The starting design is a 116-residue nanobody aimed at a DUF6438 domain-containing protein from an Acidobacteriota bacterium.

Target sequence: MAEVKIEIKRDGSSTGCIGCTAEYSASIDGNGIVNYEGYSGIRLKGKHTFSISVEQVKDLISDFKKINFFALEDKYIDKKLPNGMTQFVDHAVKITTTLTVVNKTKSVFNFYGAPKELDQLQEKIHGIIIKLQQND

Starting nanobody: EVQLVESGGGLVQAGGSLRLSCAASGSLDLIYGEGWYRQAPGKQRVVVASIASYGNTGYSNSVKGRFTISRDNAKNTVYLQMNSLKPEDTAVYYCWLGRRSGESYWGQGTQVTVSS

Predicted structure:
């Protein structure tokens, strides 16, 4: 059985969107066990365990493969422009995503300038986490 | 590119109500949140109310209980229902939309004036 773990740390505290300040961490293993800790800006505080289907885990792993996650930068904090200048933003959500497959681990910090596909995957995971809390 | 079109501002007596609308069009993928900010003369633009992409709402303390933000997903329109208006609510109100990427878009602003 392949060793798989997806880890998310989300920090919305600096976004400037009052209702968007969710701060939590979560891990999803290959069996669909979700270990969650809510910190602030989110309904469910503290440590909780949830479950998603193995099919959902396989779908997420497929998404990580499609975006070539292991080849991404370690950090996205700004965008380099063709004129040599650097573009950055003051207010955005900070998301660290870590994927472990067997003996291989990659962690990506995303604030600004990441590929759109990474943003999409991170919001998909966030949606899963939010829906789990609504059922608790 | 995102375009925000605001409506509903005006002059109202203290204690009255107004409803602001903000219709969004253009590329609406990866929206993080939407909301309303306001700027009174000589003051900084400050957040009034927000609604996250998954429906969670937030309010500044000065408007909590009097203002309600809501969203019609079919029309891509965000509303701000403003009840029990006070003279201190007088400001230019701006619709805001933020992408997950950190990009912000603003409406043109609509004047709300509350007379005593």
């Amino acid at each position: 059985m392949a060793e798989v773990k997806i880890e998310i740390k989300r920090d919305g505290s600096s976004t400037g969107c009052i209702g968007c300040t969710a701060e939590y961490s979560a891990s999803i293993d290959g069996n669909g066990i979700v270990n969650y800790e809510g910190y602030s800006g989110i309904r469910l505080k503290g440590k909780h365990t949830f479950s998603i289907s193995v099919e959902q885990v396989k779908d997420l792993i497929s998404d990580f493969k499609k975006i070539n996650f292991f080849a991404l930068e370690d950090k996205y904090i700004d965008k380099k422009l063709p004129n040599g200048m650097t573009q950055f933003v003051d207010h955005a959500v900070k998301i660290t995503t870590t994927l472990t497959v067997v003996n291989k681990t990659k962690s990506v910090f995303n604030f600004y300038g990441a590929p759109k596909e990474l943003d999409q995957l991170q919001e998909k995971i966030h949606g899963i986490i939010i829906k789990l809390q609504q059922n608790d | 590119e995102v375009q925000l079109v605001e409506s509903g501002g005006g002059l109202v007596q203290a204690g009255g109500s107004l409803r602001l609308s903000c219709a969004a069009s253009g590329s609406l993928d990866l929206i993080y949140g939407e909301g309303w900010y306001r700027q009174a003369p000589g003051k900084q633009r400050v957040v009034v109310a927000s609604i996250a992409s998954y429906g969670n709402t937030g309010y500044s303390n000065s408007v909590k209980g009097r203002f309600t933000i809501s969203r019609d997903n079919a029309k891509n329109t965000v509303y701000l229902q403003m009840n029990s208006l006070k003279p201190e609510d007088t400001a230019v109100y701006y619709c805001w939309l933020g992408r997950r990427s950190g990009e912000s878009y603003w409406g043109q602003g609509t004047q709300v004036t509350v007379s005593s």

Residues are numbered sequentially along each chain, not by an antibody scheme. The nanobody's Tyr32, Tyr37, Val47, Ser50, Ala52 and Trp96 gather around the target loop from Thr15 to Cys20, while Asp29, Leu30, Tyr54 and Arg100 meet the target's helical stretch from Lys116 onward. All structures and outcomes here are computed, and only experiments could confirm them. Each variant is compared with the baseline, the best design up to that point.

What does Y32K/R100T do? In CDR1, Tyr32 lies against the target's Thr15, Cys20 and Val93, hydrogen bonding to the first two. In CDR3, Arg100 forms salt bridges with the target's Asp119 and Glu123, hydrogen bonds to Gln122 and touches Val93 and Ile95, but sits near the like-charged Arg10. The variant ranks worse. It cannot be placed reliably on the target, and neither replacement can be singled out as the cause.

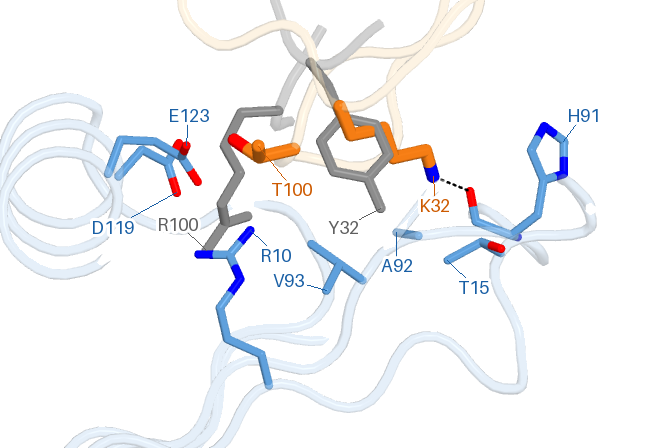
Y32K/R100T near the target's Thr15, Val93, Asp119 and Glu123, with old side chains gray, new ones orange and target residues blue. Dashes in these pictures mark polar contacts in a single prediction; the text goes by what most predictions agree on, which may be fewer bonds.

How does S50Y/W96V fare? Ser50 in CDR2 hydrogen bonds to the backbone of the target's Ile18 and Gly19, and Trp96 in CDR3 rests on its Cys17. The pair is computed to be unfavorable. No dependable binding position emerges; tyrosine may crowd the loop, or valine may leave a gap.

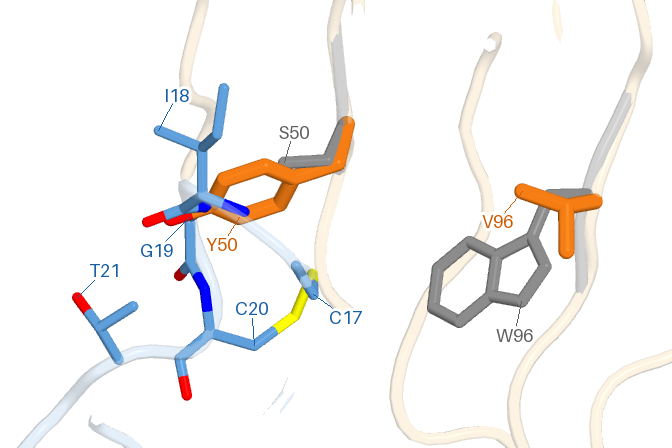
S50Y/W96V laid onto the earlier design's pose, beside target residues Cys17 to Thr21.

What about R100V alone, replacing the arginine that pairs with the target's Asp119 and Glu123 near Arg10? Predicted affinity rises, and this becomes the baseline. Val100 simply leans on Glu123, and the binder's Tyr32 loses its bond to the target's Cys20 backbone. Relief from repulsion by Arg10 may offset the lost salt bridges, which are often worth little when exposed to water.

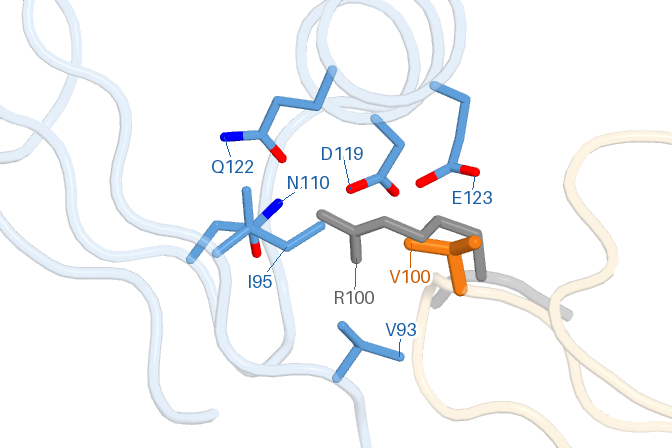
R100V with the target's Val93, Ile95, Asp119, Gln122 and Glu123.

Tyr32 now lies against the target's Thr15, Cys20 and Val93. What follows from Y32L? The modelled interface improves, and the replacement is kept. Leu32 retains Thr15 and Cys20 but no longer reaches Val93, suggesting that a compact hydrophobic side chain is enough here.

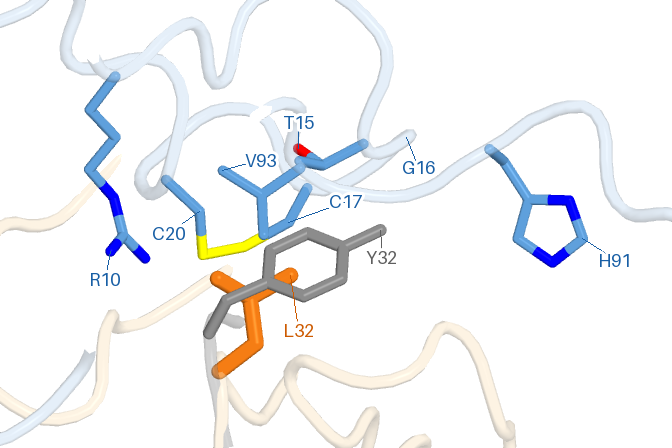
Y32L among the target's Thr15, Cys20 and Val93.

Glu103 in CDR3 only grazes the target's Lys79. Does E103D make a difference? The variant is superior by the score and becomes the baseline. Asp103 forms a salt bridge with Lys79 and a hydrogen bond to the target's Tyr112. The charge is unchanged, so the shorter side chain probably positions it better.

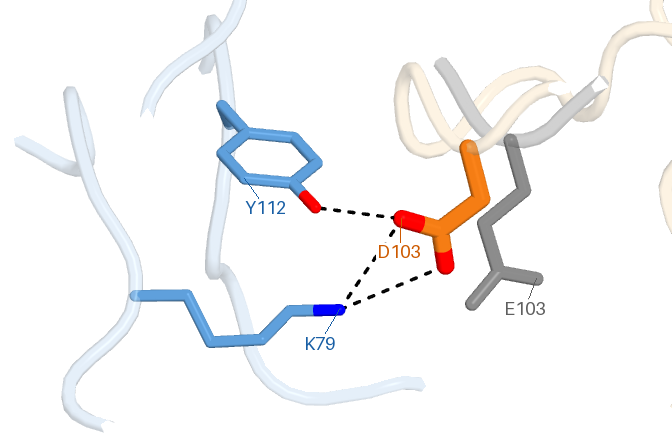
E103D beside the target's Lys79 and Tyr112.

Next door, Gly102 brushes the target's Val89, His91, Ala92 and Tyr112. What happens with G102D? Predicted affinity falls sharply. Asp102 keeps only faint contact with Tyr112, and the binder's Asp103 loses its salt bridge to Lys79. The turn may need glycine's small size or backbone freedom.

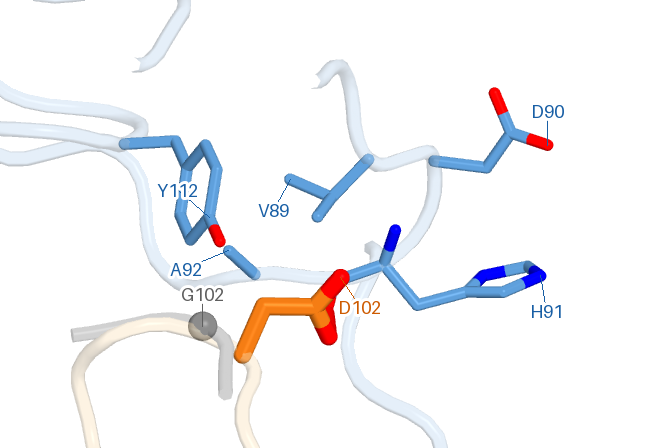
G102D near the target's Val89, His91, Ala92 and Tyr112.

Gly58 in CDR2 makes slight contact with the target's Ile18 and Gly19. How does G58N compare? It ranks far worse. Asn58 touches both residues and hydrogen bonds to the Ile18 backbone, but the binder's Ser50 loses its own bond there and its contact with Cys17. The added side chain seems to disturb an existing fit.

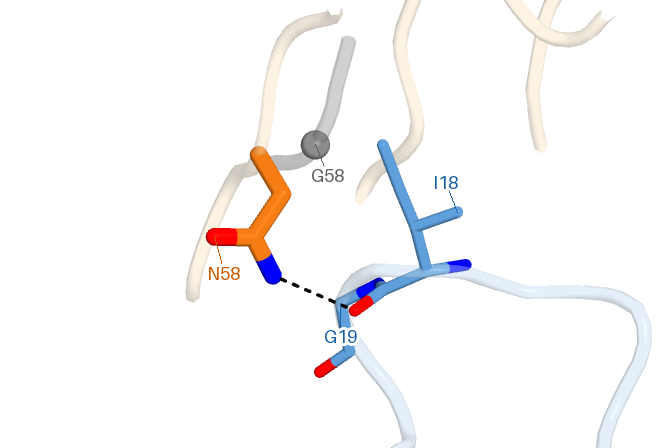
G58N beside the target's Ile18 and Gly19.

What does G102Y do where glycine skims the target's Val89, His91, Ala92 and Tyr112? The modelled interface deteriorates greatly. Tyr102 settles against His91 and Ala92, and the binder's Leu32, Tyr54 and Asn56 gain contacts, but Leu30 and Ser50 each lose one and the Asp103 salt bridge breaks again. Two very different side chains now share that cost, which points to a need for glycine itself.

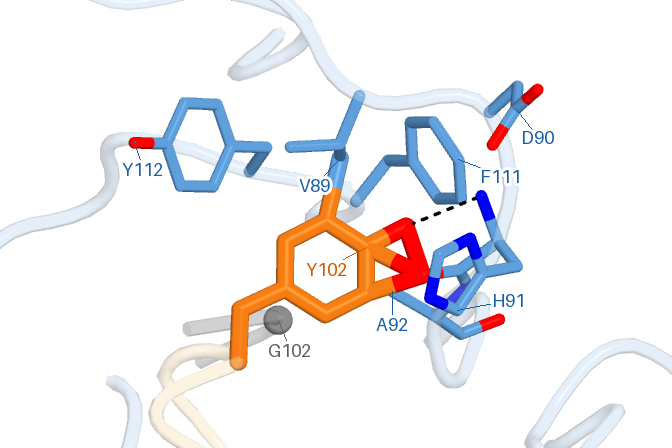
G102Y with the target's Val89, His91, Ala92 and Tyr112.

Asp29 in CDR1 forms a salt bridge with the target's Lys116, and Gly58 sits lightly against its Ile18 and Gly19. What is the effect of D29L/G58I? The combination is computed to be strongly unfavorable. The binder's placement becomes uncertain. Removing the charge pair, adding bulk at position 58, or both could be responsible.

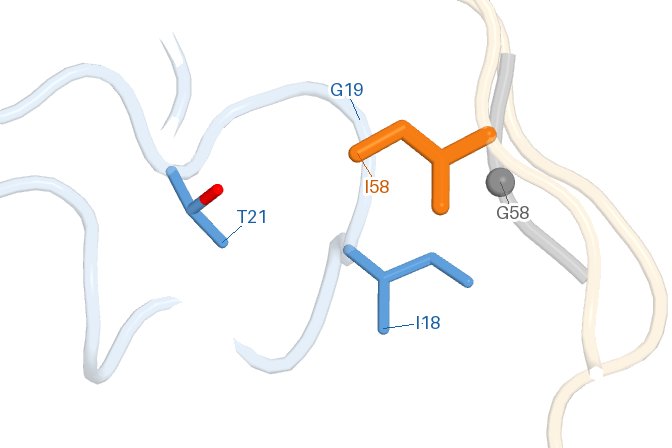
G58I near the target's Ile18, Gly19 and Thr21.

Where does S50D/V100R lead? Ser50 touches the target's Cys17 and bonds to the Ile18 and Gly19 backbone, while Val100 rests on its Asp119 and Glu123. This variant ranks better, and both replacements carry forward. Asp50 keeps the serine's contacts and adds packing against Ile18; a carboxylate is a good partner for backbone NH groups. Arg100 recovers its original contacts, including the salt bridges and the closeness to Arg10, and the binder's Tyr54 gains a bond to the target's Ala22 backbone. Since arginine earlier lost to valine, Asp50 is a plausible source of the gain, though this variant does not isolate it.

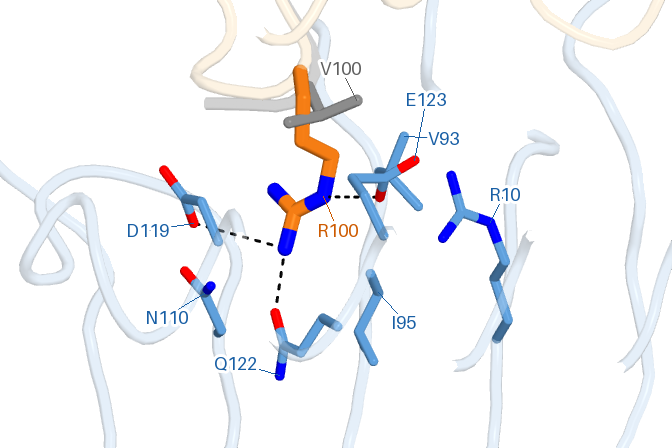
V100R among the target's Arg10, Asp119, Gln122 and Glu123.

Asp50 now holds the target's Cys17, Ile18 and Gly19, while Ser101 lightly meets its Ala92, Phe111, Tyr112 and Asp119. What comes of D50G/S101D? Predicted affinity drops steeply. Gly50 loses the hydrogen bonds and hardly reaches the loop, Asp101 makes only glancing contacts, and the binder's Leu30 and Tyr54 change their contacts. Both the lost bonds and a new negative charge near Asp119 could contribute.

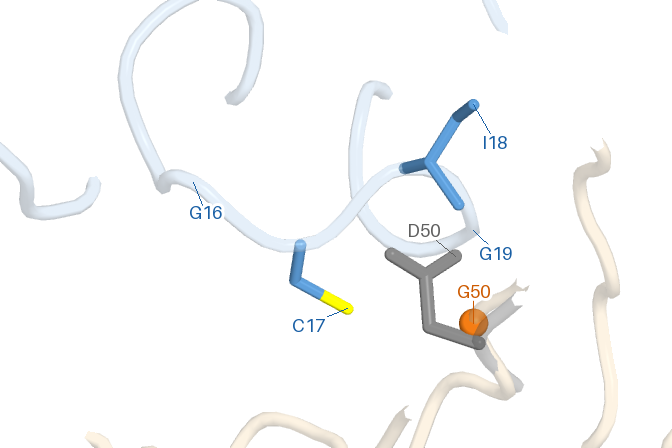
D50G beside target residues Gly16 to Gly19.

With Asp50 in place, Gly58 still just grazes the target's Ile18 and Gly19. What does G58N do on this baseline? It is far inferior by the score. Asn58 touches Ile18 without a hydrogen bond, while the binder's Leu30 leaves Asp119 and its Tyr54 trades the Ala22 bond for contact with Gly127. Again, a side chain here appears to shift the wider fit.

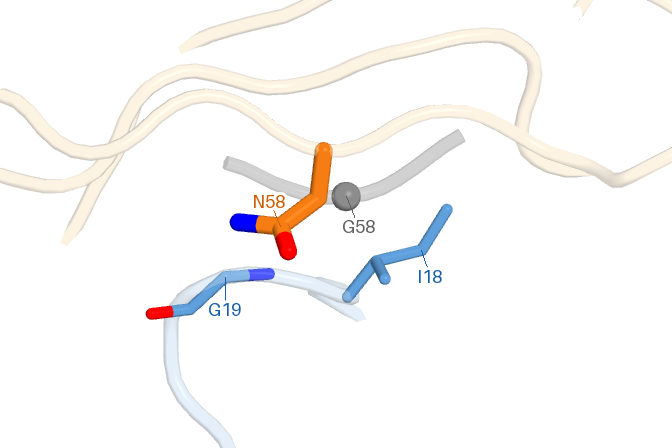
G58N with the target's Ile18 and Gly19.

And G58I/Y59F, where Gly58 brushes the target's Ile18 and Gly19, and Tyr59 brushes Ile18? The modelled interface deteriorates markedly. Ile58 packs against both residues, but Phe59 has no lasting contact, the binder's Ala52 leaves Cys20, and Tyr54 loses its Ala22 bond. The blame cannot be divided, although every variant with a side chain at position 58 has done badly.

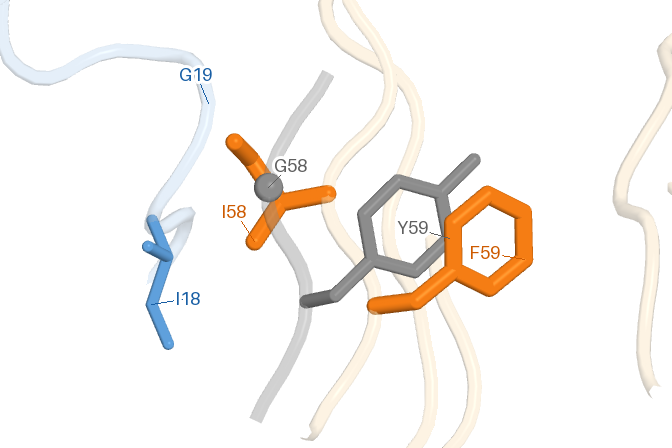
G58I/Y59F near the target's Ile18 and Gly19.

Ala52 in CDR2 sits against the target's Cys20. What does A52Y bring? The variant ranks much worse. The nanobody adopts a different pose, with Tyr52 only skimming Gly19. The ring probably cannot fit the space that held a methyl group.

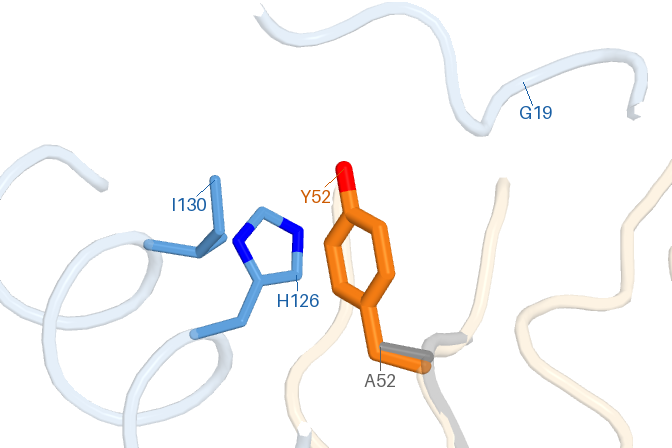
A52Y with the old binder laid onto the new pose, near the target's Gly19, His126 and Ile130.

Gly33 in CDR1 grazes the target's Cys20, while Tyr54 in CDR2 lies on its His126 and Ile130 and bonds to the Gly19 and Ala22 backbone. How does G33S/Y54R perform? Predicted affinity falls. Ser33 reaches Cys17, but Arg54 keeps only His126, and the binder's Leu30, Ala52 and Trp96 each lose a contact. Losing the aromatic ring or crowding the loop with serine could explain this.

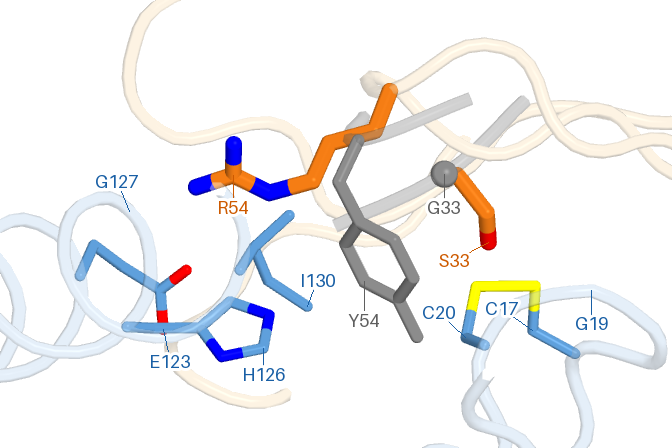
G33S/Y54R with the target's Cys17, Cys20, His126 and Ile130.

What results from D50S/T57P, given that Asp50 packs against the target's Cys17 and Ile18 and bonds to the loop backbone, while Thr57 just reaches Gly19? The pair is computed to be unfavorable. Ser50 keeps the hydrogen bonds but loses the Ile18 packing, Pro57 makes no consistent contact, and contacts shift at the binder's Leu30, Ala52 and Tyr54. This fits a preference for aspartate, but proline may also strain CDR2.

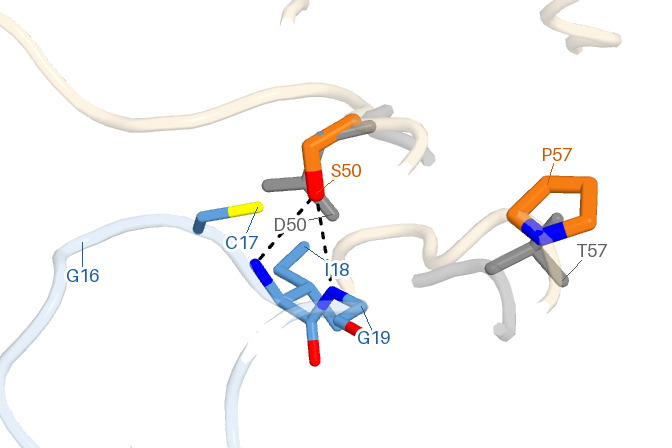
D50S/T57P beside target residues Gly16 to Gly19.

Glu34 in CDR1 has no regular contact with the target, and Arg100 pairs with the target's Asp119 and Glu123 close to Arg10. What does E34M/R100V do? The modelled interface improves, and both replacements are kept. Val100 packs against Asp119 and Glu123, removing the like-charge pairing and echoing the earlier R100V result. Met34 also stays off the target, so contacts cannot explain any part it plays.

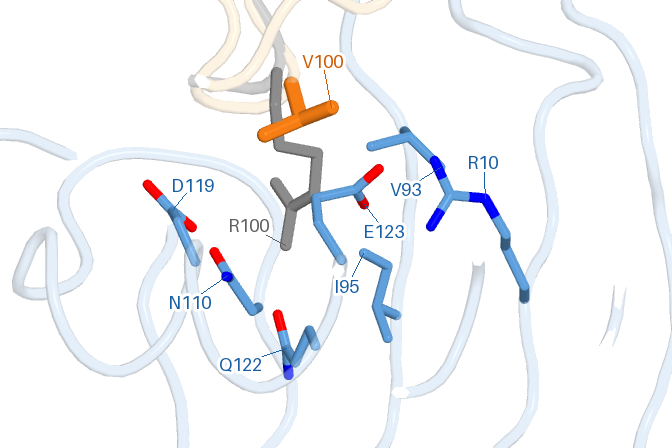
R100V near the target's Arg10, Asp119, Gln122 and Glu123.

That variant, carrying Y32L/E34M/S50D/R100V/E103D, is the best overall. It ranks far better than the start, and its interface is predicted with confidence.

Final nanobody: EVQLVESGGGLVQAGGSLRLSCAASGSLDLILGMGWYRQAPGKQRVVVADIASYGNTGYSNSVKGRFTISRDNAKNTVYLQMNSLKPEDTAVYYCWLGRVSGDSYWGQGTQVTVSS

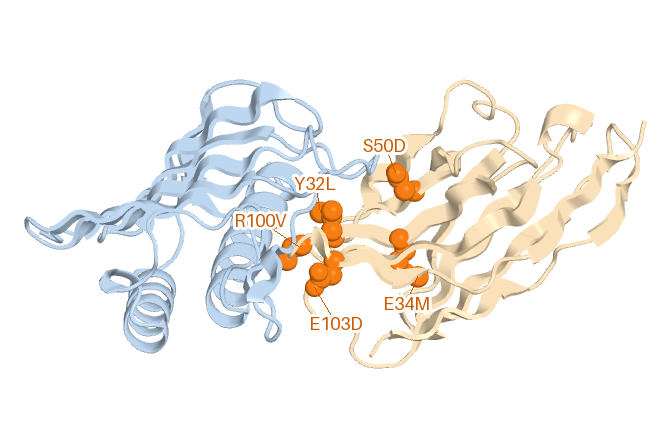
The whole final complex, with the target pale blue, the binder pale orange and side chains that differ from the start as orange spheres.

The predictions favor a close fit around the target's Thr15 to Cys20 loop. On the binder, this means a small hydrogen-bond acceptor at position 50, apparently best as aspartate, a compact hydrophobic Leu32 and a small Ala52, with Val47 and Trp96 packing alongside and Asn56 bonding to the backbone. Along the target's helical stretch, the best model uses Leu30 and Val100 for packing and aromatic Tyr54 against His126 and Ile130. Two binder aspartates meet target lysines, Asp29 with Lys116 and Asp103 with Lys79. Support is firmest for Leu32, Val100 and Asp103, each tested alone.

The predictions argue against replacing the binder's Gly58 or Gly102, and against bulk at position 52. At the two glycines, even side chains that make new contacts cost others elsewhere. Arginine at position 100 is tolerated, but valine appears preferable despite forming no salt bridges.